A methionine on a strand sits amid the site studied here on a (2Fe-2S)-binding protein, within reach of both chains of an antibody Fv. All structures and changes in binding come from computation, not measurement.

Target: MPHPVAKRSAVPPGTTLRVEVDGVEVLLCNVDGEIYAVEDLCTHDGGPLDQGELQGCRIMCPRHGALFDVTSGRALTLPAVVPLPTYEVRIEGDDIFVEV

Starting Fv, numbered sequentially along each chain: VH: QVQLVQSGAEVKKPGSSVKVSCKASGGSINDFQVSWVRQAPGQGLEWMGWIWAIFDVTNYAQKFQGRVIITADESSNTAYMELNSLKSEDTAVYYCAKSSGGLVDSEDEEDHGALTIWGQGTMVTVSS VL: DIVLTQTPLSLPVSLGDQASISCRSSQSLEDDDGDTRLHWYLQKPGQSPKLLIYKVSNRESGVPDRFSGSGSGTDFTLKISRVEAEDLGVYFCSQPGPFGKITFGAGTKLELK

This is the structural model for those sequences.
């Protein structure tokens, strides 16, 4: 039943890719070869996260620059305190699958 | 109380680079965001960028993207701002400043993002 | 980008006068969480800037109560009820913009007539 949401080769290390999975906007994040998936929506201010650069495993909220850890969804800096929703990722060959 | 002490005044030629230091005391630079702000003689304040040293995450004003590098050295508790390809219009006083707020688990309950503690400033003069 | 426009750019006063400085933003500064992160700084002659007012109306510790801030949306005001010599200098409004990129108004110089 699941369809791949993207090719792994389309998300090089240190980059992100926005995809839509079952009506949910998901940000795929490649941290040193590992793909993580978070909801592409800042939990503090509702802005999309795909406009910020990935720096290590951190991504910047578009409003006031609060940081999140994309490997766990945890809020790292104020004013953000609510974690991002995270989604399970499976890789089969060059195919990325996300379960929302 | 956190204090920020900057390196001394510099005179530079056009096309060269300058690296200004900002040493923190009374607290760790890993606990707060450091911004860099400059002020040309007789002019207003211009934000250049910030760093979260603990995460090595930086953010730069578009005007300085590609010319400014902001770094930190945790062992010396010091932040740095390097400005490359200097021009005469880069003549200014350069300030480092600590913002309010911090890490999610910090004791700092109120986060407003204002620049609460400023260094004394570093005059950089670029002349041919 | 958000532009902060301060008026007046120069404000000559006599000691004891009330002073009023305006800061207008090109867009509403009200955040989704209900906060408005508009701050005021004073730079006295020969000194670094110092924070006076944060989030529109909150005085930083040690700031005298003759300073008050007000406003909402796009229009903000800093008032000094009785100007003292130590209040002279340049006042800047500021806000953290998208991604936390900070902007400043051009400044208002409070100076003696």
């Amino acid at each position: 039943m699941p369809h791949p949401v993207a090719k792994r080769s389309a998300v090089p290390p240190g980059t992100t890719l926005r995809v839509e999975v079952d009506g949910v906007e998901v940000l795929l994040c490649n941290v040193d070869g590992e793909i993580y998936a978070v909801e592409d929506l800042c939990t503090h201010d509702g802005g999309p996260l795909d406009q910020g650069e990935l720096q290590g495993c951190r991504i910047m909220c578009p409003r006031h620059g609060a940081l999140f850890d994309v490997t766990s969804g945890r809020a790292l800096t104020l004013p953000a305190v609510v974690p991002l929703p995270t989604y399970e990722v499976r890789i089969e060959g060059d195919d990325i699958f996300v379960e929302v | 109380q956190v204090q920020l002490v900057q390196s001394g005044a510099e005179v530079k030629k056009p096309g060269s680079s300058v690296k200004v230091s900002c040493k923190a005391s009374g607290g760790s630079i890993n606990d707060f965001q450091v911004s860099w702000v400059r002020q040309a003689p007789g002019q207003g304040l211009e934000w250049m960028g910030w760093i979260w040293a603990i995460f090595d995450v930086t953010n730069y004003a578009q005007k300085f993207q590609g010319r400014v590098i902001i770094t930190a050295d945790e062992s010396s508790n010091t932040a740095y701002m390097e400005l490359n390809s200097l021009k005469s219009e880069d003549t200014a006083v350069y300030y480092c400043a600590k913002s309010s707020g911090g890490l999610v688990d910090s004791e700092d309950e109120e986060d407003h993002g204002a620049l609460t503690i400023w260094g004394q400033g570093t005059m950089v003069t670029v002349s041919s | 980008d958000i532009v902060l426009t301060q008026t007046p750019l120069s404000l000559p006063v006599s000691l004891g006068d009330q002073a009023s400085i305006s800061c207008r933003s090109s867009q509403s500064l009200e955040d989704d969480d209900g906060d408005t992160r508009l701050h005021w700084y004073l730079q006295k002659p020969g000194q670094s800037p110092k924070l006076l007012i944060y989030k529109v109306s909150n005085r930083e510790s040690g700031v005298p109560d003759r300073f008050s801030g007000s406003g909402s949306g796009t229009d903000f005001t800093l008032k000094i009820s009785r100007v003292e010599a130590e209040d002279l200098g340049v006042y800047f409004c500021s806000q953290p913009g998208p991604f936390g990129k900070i902007t400043f108004g051009a400044g208002t110089k409070l100076e003696l007539k």

That methionine, target M60, meets heavy W50, heavy N59 and light F99. Each variant modifies the incumbent, the best design so far.

## Variant 1

Heavy F55L+G102L and light D33L alter three loops. Heavy F55 lies against target R58, L67, L76 and T77, heavy G102 pairs backbones with target L78, and light D33 hydrogen-bonds to target H44. Predicted affinity decreases sharply. No reliable pose emerges, so blame cannot be assigned.

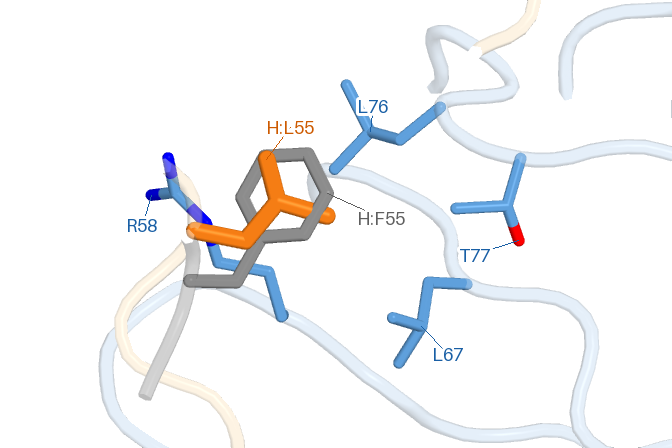
Heavy F55L beside target R58, L67, L76 and T77, with the old side chain gray, the new one orange and the target blue. Here and below, any dashes link polar atoms that lie close in one sampled model; the text counts only contacts that most of the models share.

## Variant 2

In heavy V57Y+T58R+D105E, the CDR-H2 valine touches target Q55, R58 and L67, the threonine's backbone bonds to Q55, and the CDR-H3 aspartate has no lasting partner. Predicted affinity increases, making this the incumbent. Heavy Y57 reaches target M60 and hydrogen-bonds to the E53 backbone, heavy R58 keeps the backbone bond, and heavy E105 forms a salt bridge with target R74. Longer reach may explain the gain.

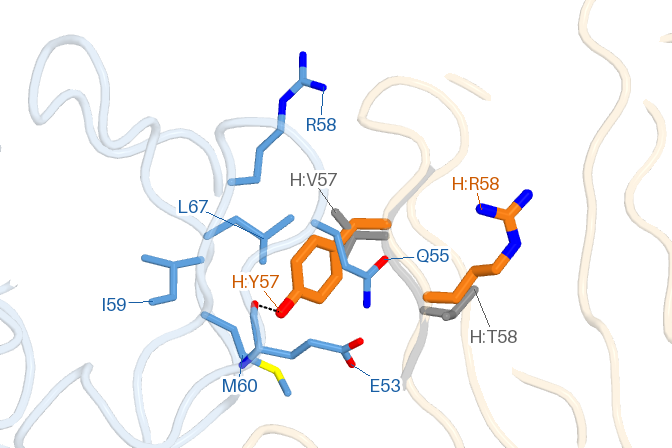
Heavy V57Y+T58R near target E53, Q55, R58 and M60.

## Variant 3

Heavy F55G removes the ring covering target L67 and L76, while light S28G changes a residue without steady contacts. The result is a much poorer predicted binder. Heavy G55 only grazes target R58, probably leaving the hydrophobic patch uncovered.

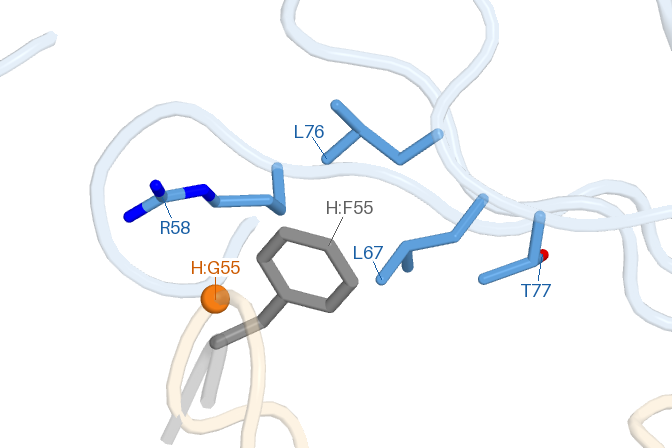
Heavy F55G beside target R58, L67, L76 and T77.

## Variant 4

Heavy W50V+D111F replaces a tryptophan resting on target M60 and an aspartate against target L78 and P79. The pair is computed to be strongly unfavorable. Heavy F111 keeps the aspartate's partners, but heavy V50 loses the methionine, suggesting that valine is too short.

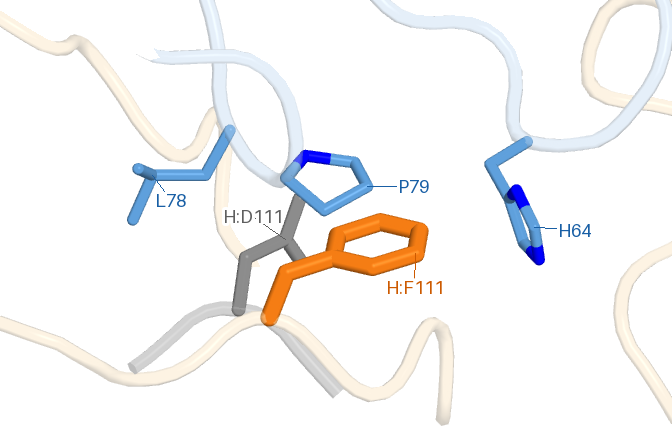
Heavy D111F near target H64, L78 and P79.

## Variant 5

Heavy F55V+Y57H+R58K reworks the CDR-H2 residues that cover target L67 and bond to E53, Q55 and R58. This is predicted to be severely damaging. The pose is too uncertain to read, though shrinking both aromatic residues is a plausible cause.

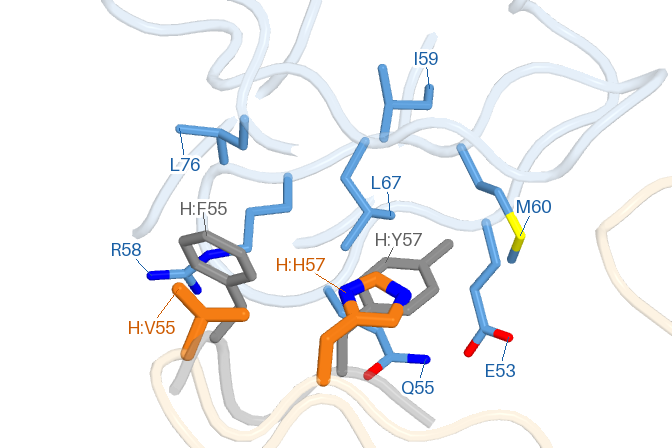
Heavy Y57H+F55V near target E53, R58, M60 and L67.

## Variant 6

Heavy Y57V+D111F and light P98Q replace the tyrosine reaching target E53 and M60, the aspartate beside L78, and a proline grazing P62 and R63. Predicted affinity is essentially unchanged, and the incumbent stays. Heavy V57 gives up E53 and M60, while the other positions keep their partners. Tolerance of heavy D111F here points to W50V as the problem in variant 4.

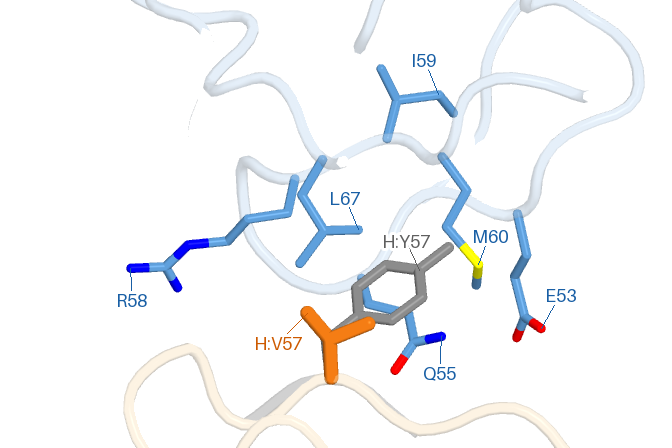
Heavy Y57V near target E53, Q55, M60 and L67.

## Variant 7

Heavy Y57H changes the same tyrosine, alongside light S28D+D33A, at a noncontacting serine and the aspartate against target H44. Predicted affinity decreases steeply. Heavy H57 hydrogen-bonds to target R58 but loses E53 and M60, heavy F55 slips off L67 and T77, and light A33 hardly reaches H44. Since valine is tolerated at heavy 57, the disturbed neighbor or the lost H44 packing may matter more.

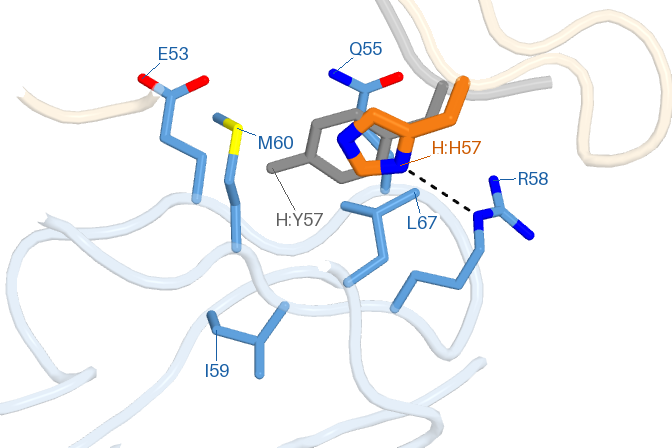
Heavy Y57H near target E53, R58, M60 and L67.

## Variant 8

Heavy Y57V returns with light R37Y+F99M. The light arginine rests on target H64 and P79, and the phenylalanine on Q51, G52, M60 and P62. The combination is computed to be unfavorable. Light M99 retains most of that footprint, whereas light Y37 only brushes H44 and H64, making the arginine's loss a likely contributor.

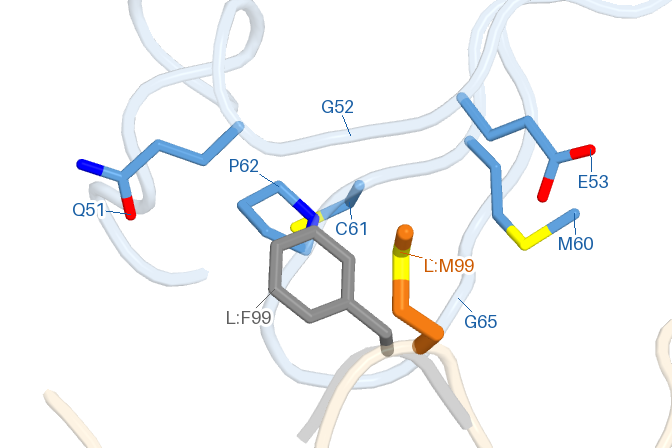
Light F99M near target Q51, G52, M60 and P62.

## Variant 9

Heavy Y57V, at the tyrosine bonded to target E53, now accompanies light K101R, at a lysine with no steady partner. The pair is predicted to be tolerated, without gain. Light R101 also finds no partner. The tyrosine's extra contacts appear dispensable, so it may not account for variant 2's gain.

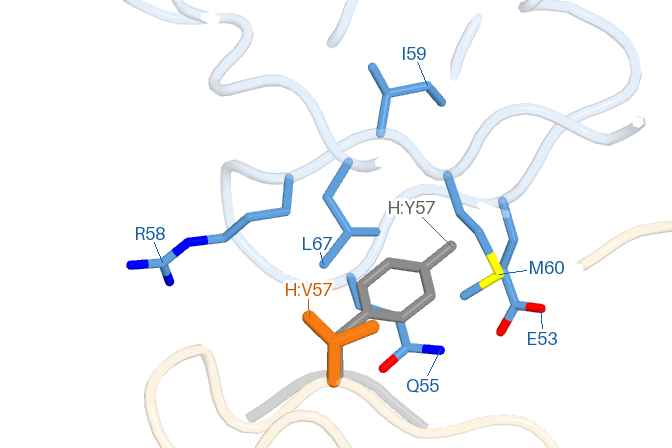
Heavy Y57V beside target E53, Q55, R58 and M60.

## Variant 10

Heavy F55E and light L29D put acids in place of the ring over target L67, L76 and T77 and a noncontacting leucine. This is a poorer predicted binder. Heavy E55 gains a salt bridge with target R58 but loses T77, and light D31 loses its bonds to R63 and H64. Charge pairing seems an inadequate substitute for aromatic packing, although the light mutation may share responsibility.

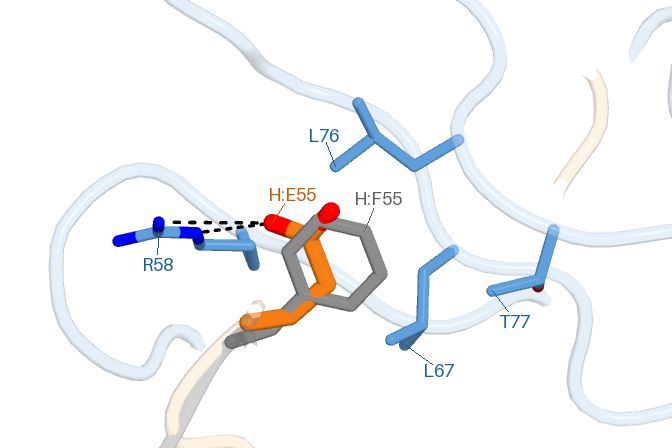
Heavy F55E beside target R58, L67, L76 and T77.

## Variant 11

Heavy L103I and light D33E+P96G alter a leucine skimming target L76 through L78, the aspartate on H44, and a proline just touching H64. Predicted affinity decreases greatly. All three positions end up with faint contact or none, and light D31 leaves R63 and H64. The light loops may have shifted away from the histidines.

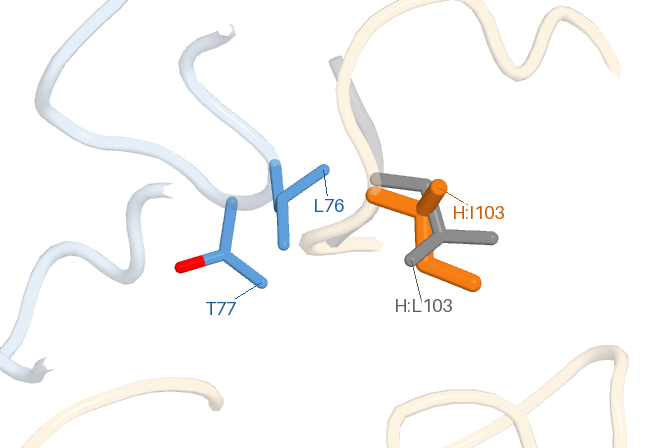
Heavy L103I beside target L76 and T77.

## Variant 12

Heavy Y57F removes the hydroxyl near target E53. Light D31K+F99Y changes the aspartate bonded to target R63 and H64 and the ring on M60 and P62. Together they are predicted to be damaging. Heavy F57 keeps its packing, light K31 loses both polar bonds, and light Y99 bonds to the Q51 backbone but leaves M60. A positive charge near target R63 is a plausible liability.

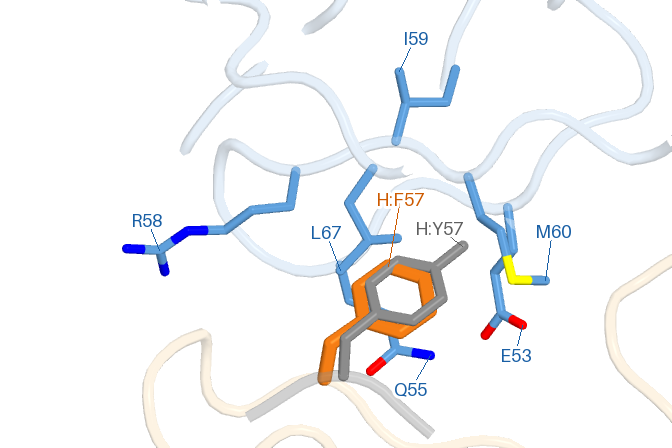
Heavy Y57F near target E53, Q55, M60 and L67.

## Variant 13

Heavy Y57V+V104P+A114G combines the familiar reversion with changes at a noncontacting alanine and a CDR-H3 valine that packs along target A75 through T77 and pairs backbones with L76. The computed effect is unfavorable. Heavy P104 makes only glancing contacts. Proline has no amide hydrogen to donate, which probably explains the missing backbone bond.

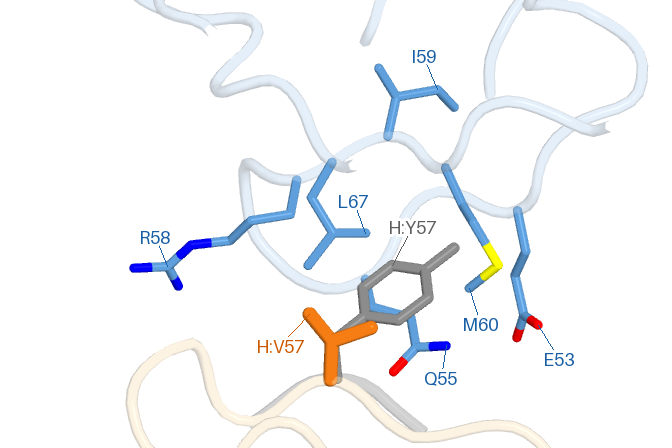
Heavy Y57V near target Q55, R58, M60 and L67.

## Variant 14

Heavy R58Y and light P96N+F99M replace the arginine whose backbone bonds to target Q55, the proline near H64, and the ring spanning Q51, G52, M60 and P62. Predicted affinity holds about level. Heavy Y58 keeps the bond and adds packing on Q55, light N96 has no steady contact, and light M99 retains only P62, including the backbone bond. Those backbone bonds may matter more than the side chains.

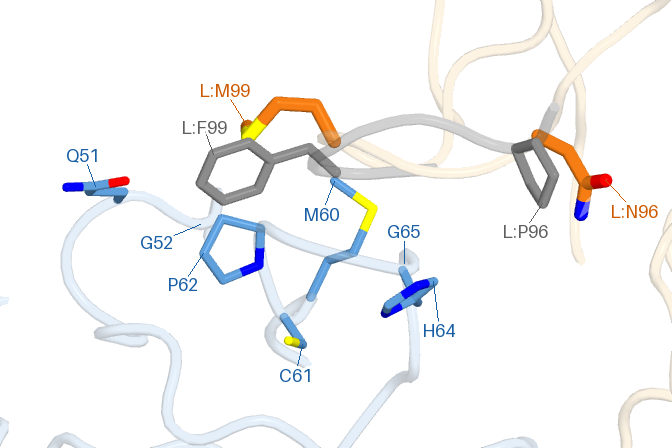
Light F99M+P96N near target M60, P62 and H64.

## Variant 15

Light G34D+P98W+G100L changes a noncontacting CDR-L1 glycine and two CDR-L3 residues that only skim target P62 through G65. The set is predicted to be advantageous and becomes the incumbent. Light W98 packs on target P62 and light L100 on H64 and G65, while light D34 remains without a partner. Added nonpolar contact probably outweighs the lost salt bridges to target R63 and R74.

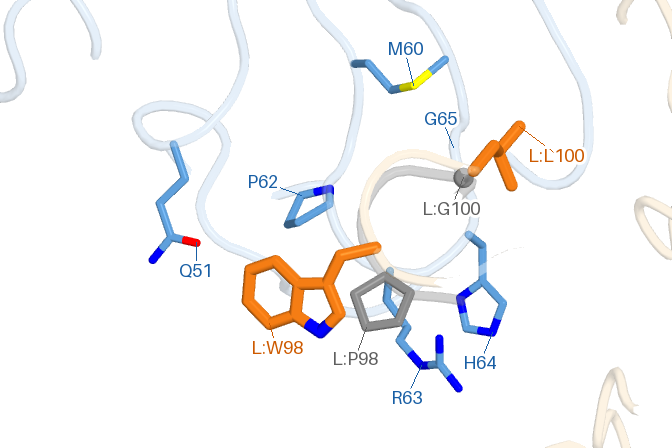
Light G100L+P98W near target P62, R63, H64 and G65.

## Variant 16

Heavy G101S+D111S replaces a CDR-H3 glycine without steady contacts and the aspartate against target L78. The variant is a better predicted binder and is kept. Heavy S101 has no lasting partner and heavy S111 merely brushes L78, so the contacts do not explain the gain.

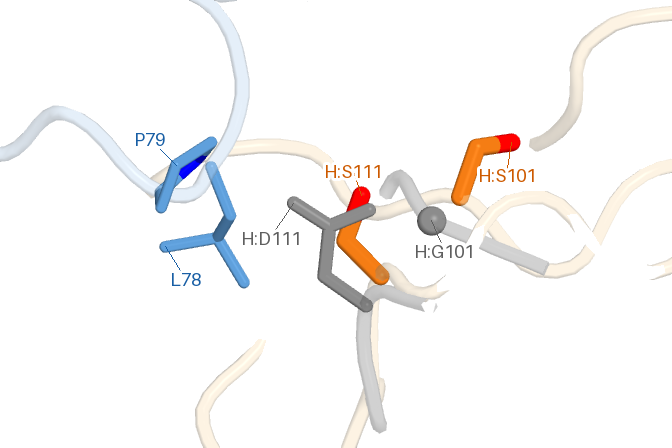
Heavy D111S+G101S near target L78 and P79.

## What the target wants

The best design carries heavy V57Y+T58R+G101S+D105E+D111S and light G34D+P98W+G100L. It is a far better predicted binder than the start, with a confidently modelled interface.

Final Fv: VH: QVQLVQSGAEVKKPGSSVKVSCKASGGSINDFQVSWVRQAPGQGLEWMGWIWAIFDYRNYAQKFQGRVIITADESSNTAYMELNSLKSEDTAVYYCAKSSSGLVESEDEESHGALTIWGQGTMVTVSS VL: DIVLTQTPLSLPVSLGDQASISCRSSQSLEDDDDDTRLHWYLQKPGQSPKLLIYKVSNRESGVPDRFSGSGSGTDFTLKISRVEAEDLGVYFCSQPGWFLKITFGAGTKLELK

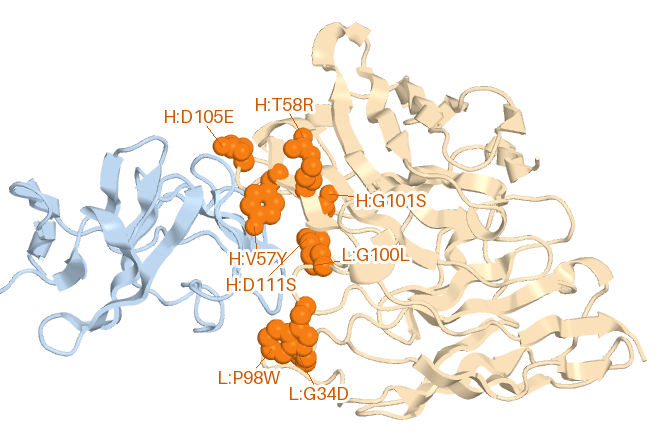
The final complex, target pale blue and binder pale orange, with side chains that differ from the start as orange spheres.

The predictions favor large aromatics in the heavy chain: W50 on target M60, and F55 beside the untested W52 over the patch around target L67 and T77. They also favor preserving the backbone bonds from heavy G102 and V104 to target L78 and L76. Heavy 57 accepts tyrosine or valine, heavy 58 arginine or tyrosine, and heavy E105 can pair with target R74.

In the light chain, they favor bulky nonpolar residues at 98 through 100 along target M60 to G65, with D31, D33 and R37 facing target H44 and H64. The salt bridge to target R63 appears expendable.

Changes to avoid include shrinking heavy 50 or 55, placing charge at heavy 55 or proline at heavy 104, and replacing light D31, D33 or R37. Because mutations always come in groups, each of these preferences remains an inference.